The target is a conserved domain protein from Eubacteriales.

Target sequence: MYFSSEYADVQLWKGKSLLTWKKRATFDNYRAPATAALELIRQHGCDMVIDARNGFEDEKEDVEWGFAFLLPEMAKSGCRKVWFIMNEVNDIAEEMDMWTAEFLKYFEVGKVDDPEKIGD

Starting nanobody, numbered sequentially along the chain: EVQLLESGGGEVQPGGSLRLSCAASGFTVSSYIMHWYRQAPGKQREWVSTIYRSGGTSYASSVKGRFTISRDNAKNTLYLQMSSLRAEDTAVYYCAKIHDWKEFYEDLLYWGQGTLVTVKP

A model of the two together, with the target as the first chain:
Amino acid sequence: MYFSSEYADVQLWKGKSLLTWKKRATFDNYRAPATAALELIRQHGCDMVIDARNGFEDEKEDVEWGFAFLLPEMAKSGCRKVWFIMNEVNDIAEEMDMWTAEFLKYFEVGKVDDPEKIGD
Amino acid sequence: EVQLLESGGGEVQPGGSLRLSCAASGFTVSSYIMHWYRQAPGKQREWVSTIYRSGGTSYASSVKGRFTISRDNAKNTLYLQMSSLRAEDTAVYYCAKIHDWKEFYEDLLYWGQGTLVTVKP
Repeated sequence: MYFSSEYADVQLWKGKSLLTWKKRATFDNYRAPATAALELIRQHGCDMVIDARNGFEDEKEDVEWGFAFLLPEMAKSGCRKVWFIMNEVNDIAEEMDMWTAEFLKYFEVGKVDDPEKIGD
Repeated sequence: EVQLLESGGGEVQPGGSLRLSCAASGFTVSSYIMHWYRQAPGKQREWVSTIYRSGGTSYASSVKGRFTISRDNAKNTLYLQMSSLRAEDTAVYYCAKIHDWKEFYEDLLYWGQGTLVTVKP
């Protein structure tokens, strides 16, 4: 486990930076695990997995930070593909559309309902 | 069945203009976020432009001010108006639909077949 908090876990998993959301986080509690996931990408030049099965609506300021800083830095650091792990039923569909469109500017994007569907 | 058919590519002199079309069937263009991408020989796919469901638009910095994305809902067609074309704009251009995110895909983009744009030196 590279990073762990009440809100998220971050680890290197199948050669990818895996960010697992556990509950709603804002500001420092949001950006600390997201930055830890970026640091794994910087260290390994790897792709990313975001486990958003406990996904939530983000604060607007955190979205803006993600768009302006996190995604460009991930792309500069060698990330080429991002996987989302999502449940079939999701109350954050509009926000996921917005994030997906922004991720697609930089990365290939895949979506699965089971981490085991992501190959080594 | 979803289909995307690009057209309007061809050869053009530097400084010239082309309008690319993407005729869509099997879905309503205005109900989805739509993109244009391009891929030059030997290079990775590059995002060019987006039109959001609201009608808002965004552009890659390399094309901003020269390219315009639009749609015609009556014809169910996406467009890319290209002007002030340069040699570096030479590429195969693709329109793309984002798959419904509630479905599972290894690649969330559904691609058209592409149309070639060649800007002569």

All structures and binding changes described here are computational predictions, not experimental observations.

The first step makes the replacement F104E in the binder's CDR3, and the modelled interaction gets stronger. Phe104 rests against the target's Lys111, Val112 and Asp113. Glu104 keeps the Val112 contact, hydrogen bonds to the backbone of Asp113 and forms a salt bridge with target Lys117. These polar contacts appear to outweigh the cost of lying near the negative side chain of Asp113. This variant becomes the baseline.

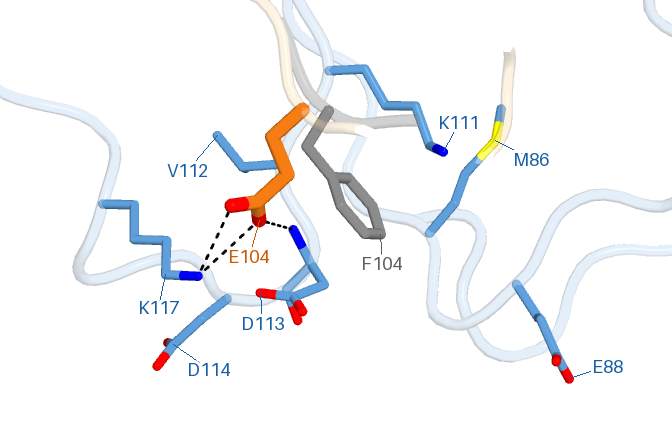
F104E beside target Lys111, Val112, Asp113 and Lys117, with the old side chain gray, the new one orange and target residues blue. These views use one predicted model apiece and draw its polar contacts as dashes; some don't hold up in repeat predictions, and the text doesn't count them.

Next comes W101Y/E106D, also in CDR3, for a predicted gain. Binder Trp101 lies against the target's Met86, Met96, Thr100 and Lys111 and hydrogen bonds to Asp97. Tyr101 keeps most of these contacts and adds hydrogen bonds to Thr100 and the Met96 backbone, which may suit a site that is partly nonpolar and partly polar. Shortening binder Glu106 to aspartate loses a salt bridge with target Lys81. This step alone cannot divide the credit, and both replacements are carried forward.

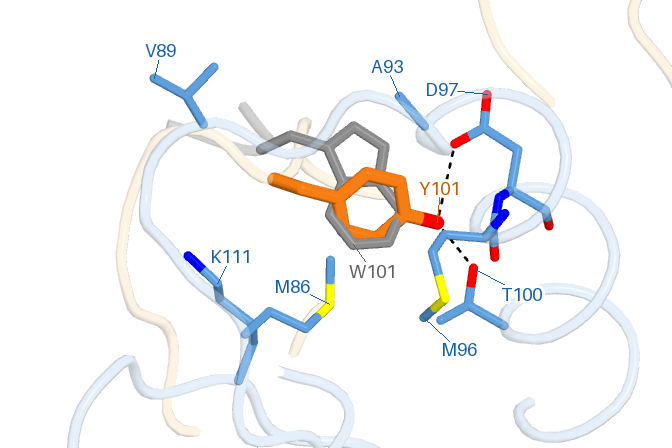
W101Y among target Met86, Met96, Asp97, Thr100 and Lys111.

D106E restores the binder's glutamate and leaves predicted binding about the same. The salt bridge with target Lys81 returns, while either acid makes a backbone hydrogen bond to Lys81 and touches target Trp83. The bridge therefore seems to be worth little, which points to Tyr101 as the source of the previous gain. The baseline keeps Asp106.

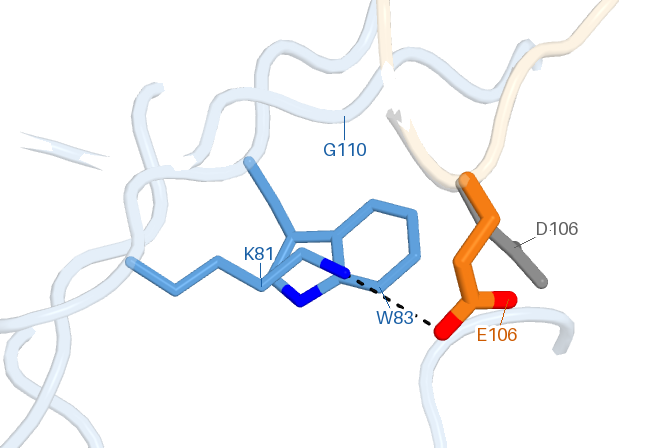
D106E with target Lys81, Trp83 and Gly110.

With K102R, the modelled interaction gets weaker. Binder Lys102 only grazes target Glu88, and arginine makes similarly marginal contact with Glu88 and Lys111. The charge is unchanged, and these contacts do not explain the loss. Lys102 stays.

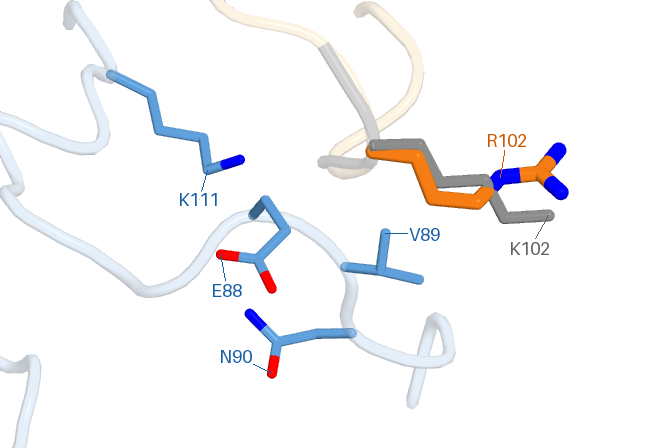
K102R near target Glu88, Val89, Asn90 and Lys111.

Y105W brings a large predicted loss. Both tyrosine and tryptophan pair their backbone with that of target Lys111, but elsewhere binder Ile98 loses its contact with target Ala101. The bulkier ring may shift the CDR3 loop, although so small a change in contacts hardly accounts for the size of the loss. The baseline retains Tyr105.

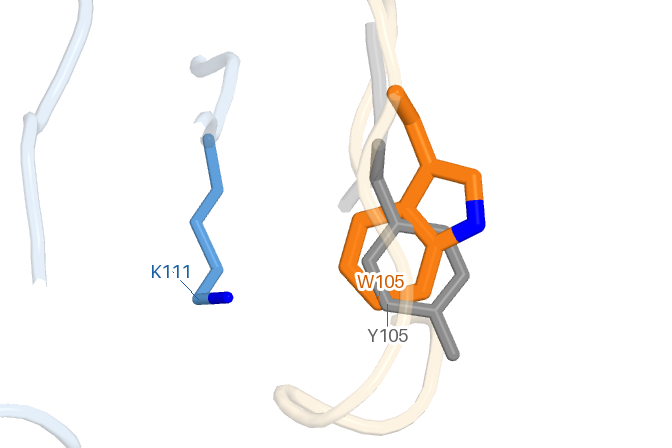
Y105W next to target Lys111.

The paired replacement Y101W/L108W makes the modelled interaction much weaker. In the baseline, binder Tyr101 supplies its hydrogen bond network, while Leu108 lies against target Val109 and Lys111 and shares a backbone hydrogen bond with Val109. The variant cannot be placed reliably, so its contacts are unknown. Earlier designs accommodate Trp101, which casts suspicion on the extra bulk at 108, but the two effects are not separated. Neither replacement is kept.

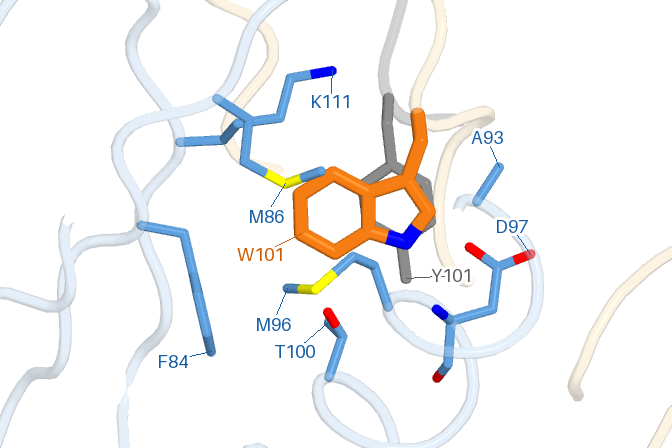
Y101W with target Met86, Met96, Asp97, Thr100 and Lys111.

The next step, D106Y, gives a large predicted loss. Binder Asp106 sits by target Lys81 and Trp83, and with tyrosine there is no dependable bound arrangement to inspect. Since aspartate and glutamate perform alike, the position may need a negative charge near the lysine, or may lack room for an aromatic ring. Asp106 remains.

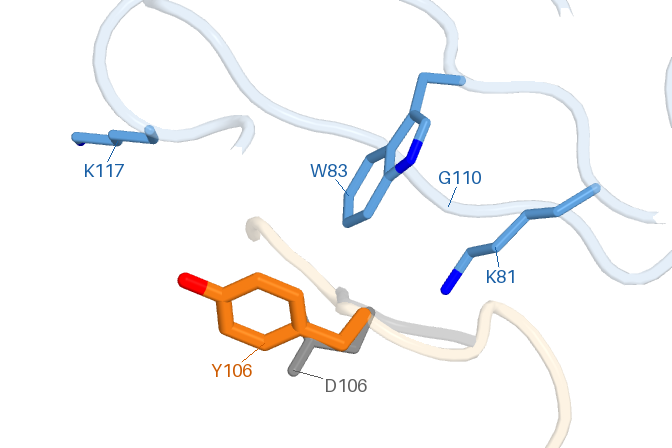
D106Y near target Lys81, Trp83, Gly110 and Lys117.

Predicted binding falls sharply with L108R. Binder Leu108 offers a compact nonpolar surface to target Val109 and Lys111, whereas the arginine variant has no trustworthy placement. A long, positive side chain plausibly fits poorly against a valine and beside a lysine. The baseline is unchanged.

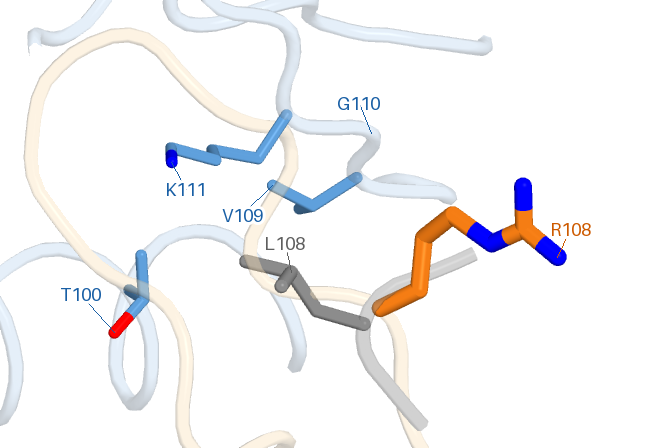
L108R laid onto the earlier design's pose, with target Thr100, Val109, Gly110 and Lys111.

I98H, near the start of CDR3, also weakens the modelled interaction greatly. Binder Ile98 touches Ala101 and Leu104 on a target helix. How the histidine variant would sit is uncertain, but its flat, polar ring is probably a poor match for this aliphatic patch. It is set aside.

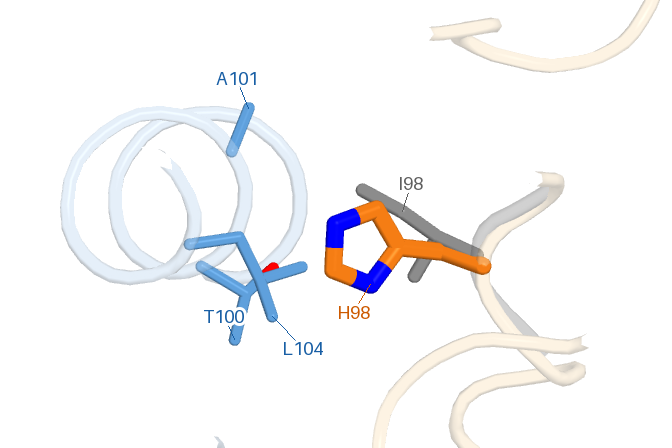
I98H superimposed on the earlier design's pose, beside target Thr100, Ala101 and Leu104.

At the same position, I98V yields a predicted gain. Valine keeps the contact with target Leu104 and gives up the one with Ala101, which binder Tyr52 now touches. Removing one carbon while staying branched and nonpolar may let the binder settle more comfortably against the helix. Val98 joins the baseline.

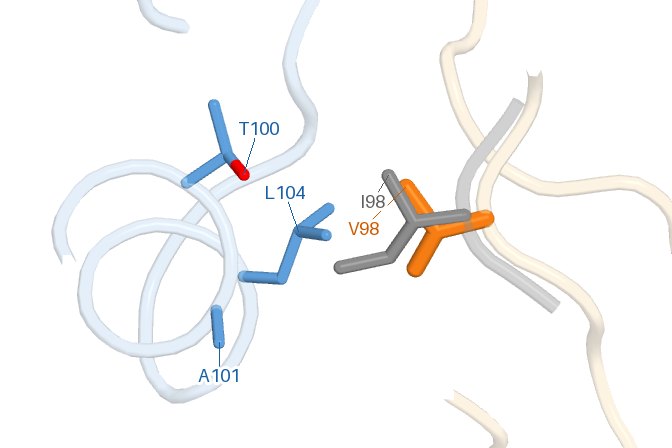
I98V facing target Thr100, Ala101 and Leu104.

Y105E/L108F follows, and the predicted loss is large. In the baseline, binder Tyr105 and Leu108 make backbone hydrogen bonds to the target strand at Lys111 and Val109, respectively, and Leu108 nestles against target Thr100 and Val109. The variant gives no reliable complex. Losing the ring at 105 or adding one at 108 could disturb this pairing, and the step does not distinguish them. Both are dropped.

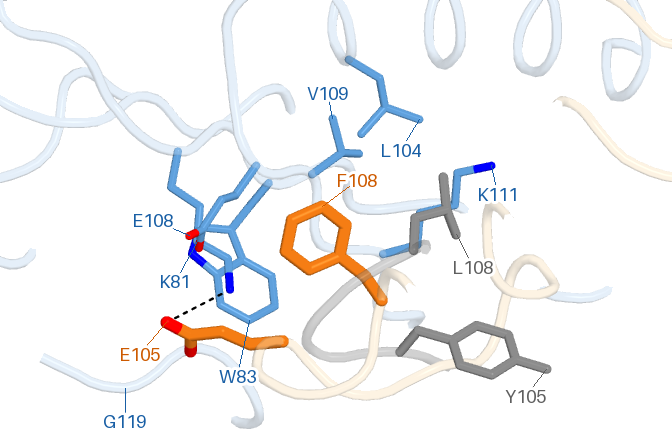
Y105E/L108F with target Lys81, Trp83, Leu104, Val109 and Lys111.

In CDR2, Y52F leaves the modelled interaction far weaker. Binder Tyr52 rests on target Ala101, as phenylalanine could in principle, yet the variant's position on the target is unresolved. Tyr52 hydrogen bonds to target Lys105 in the starting design, hinting at a role for the hydroxyl, but that bond is absent from the baseline, so the current contacts do not explain the result. Tyr52 is retained.

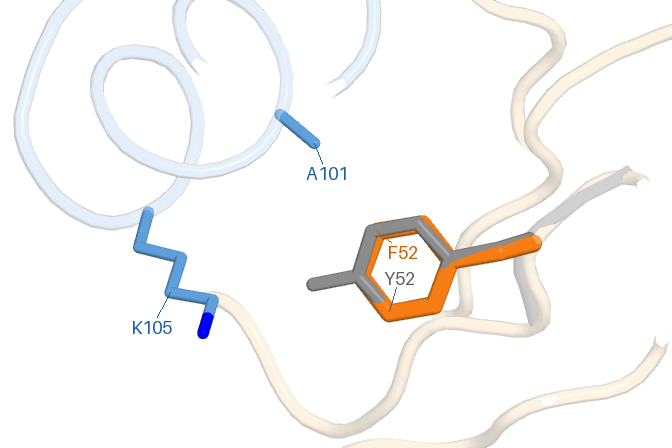
Y52F laid onto the earlier design's pose, with target Ala101 and Lys105.

A large predicted loss also follows Y105T. Binder Tyr105 contacts target Lys111 through the backbone, which threonine could do too, but no convincing bound structure emerges. Together with the tryptophan result, this suggests that tyrosine's particular size and shape help hold the loop in position. The baseline keeps it.

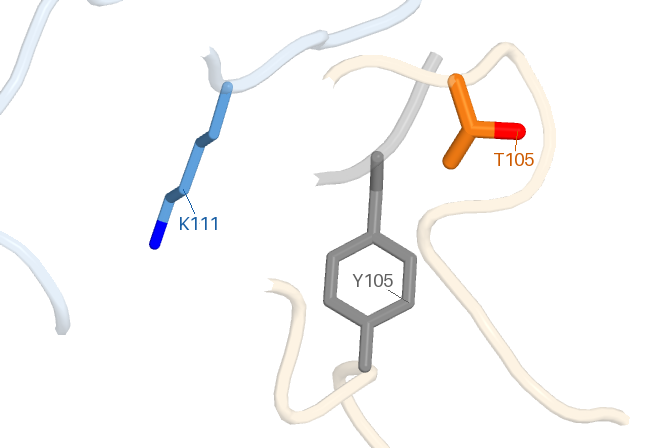
Y105T alongside target Lys111.

V98A makes the modelled interaction much weaker. Binder Val98 reaches target Leu104, and alanine is probably too short to do so, though the variant's placement is too uncertain to confirm this. Among the residues tried here, valine seems to offer enough nonpolar bulk without excess, and it stays.

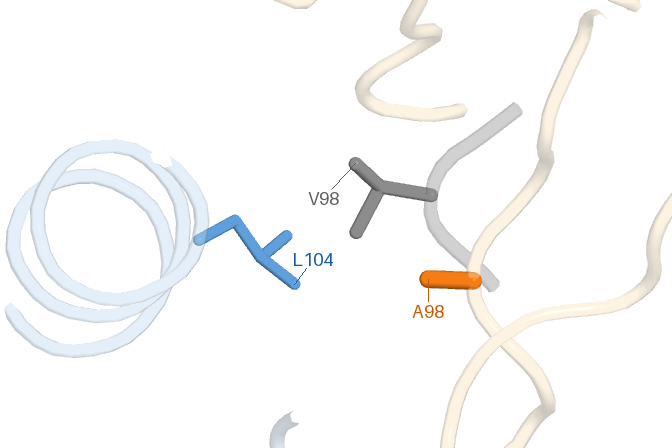
V98A opposite target Leu104.

With E104D, the modelled interaction gets stronger. Like Glu104, binder Asp104 touches target Val112, hydrogen bonds to the Asp113 backbone and forms a salt bridge with Lys117. It no longer packs against Asp113 or Lys117, but adds a second salt bridge, to target Lys111. The shorter acid appears better placed to engage both lysines, even though the like charge of Asp113 remains close. Asp104 is carried forward.

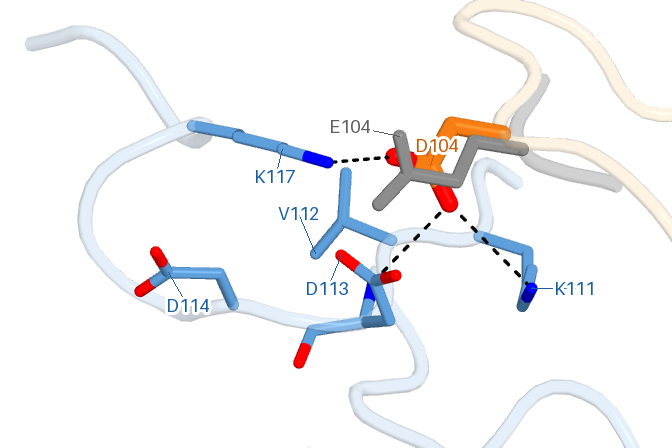
E104D among target Lys111, Val112, Asp113 and Lys117.

The best design of the series carries I98V/W101Y/F104D/E106D. Its predicted binding is far stronger than that of the start, and its interface is modelled with confidence.

Final sequence: EVQLLESGGGEVQPGGSLRLSCAASGFTVSSYIMHWYRQAPGKQREWVSTIYRSGGTSYASSVKGRFTISRDNAKNTLYLQMSSLRAEDTAVYYCAKVHDYKEDYDDLLYWGQGTLVTVKP

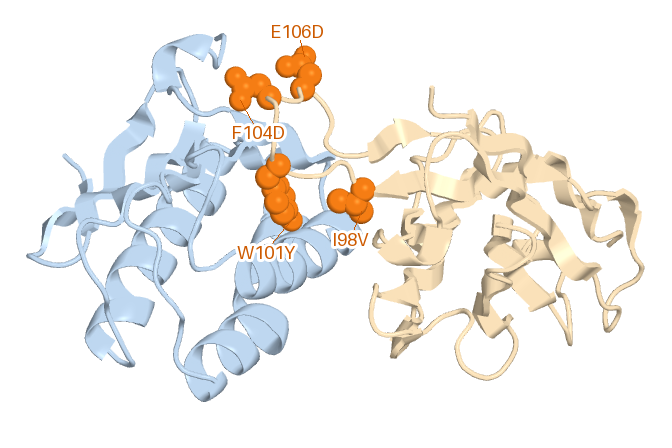
The whole final complex, with the target pale blue, the binder pale orange and the side chains that differ from the start as orange spheres.

Against this target, the predictions favor a CDR3 that runs along the strand containing Val109 and Lys111, held by backbone hydrogen bonds from binder residues 101, 103, 105 and 108. Binder position 101 does best with tyrosine, which combines packing on target Met86 and Met96 with hydrogen bonds to Asp97 and Thr100. Position 104 prefers an acid, especially aspartate, that can reach target Lys111 and Lys117. Position 106 accepts either acid, and position 98 prefers a small, branched, nonpolar side chain against target Leu104.

The rest of the modelled interface grips the target helix. Binder Ile33 and Tyr52 meet target Ala101, binder Arg53 pairs with target Asp97, binder Tyr37 and Leu109 engage target Leu104, and binder Trp47 and Ser58 contact target Lys105. Of these binder residues, only Tyr52 is varied here.

The predictions also favor keeping the binder's Tyr52, Lys102, Tyr105 and Leu108, and even conservative replacements at the first three are costly. They argue against histidine or alanine at 98, tyrosine at 106 and arginine at 108. Aromatic rings at 108 are suspect too, though they appear only alongside other replacements.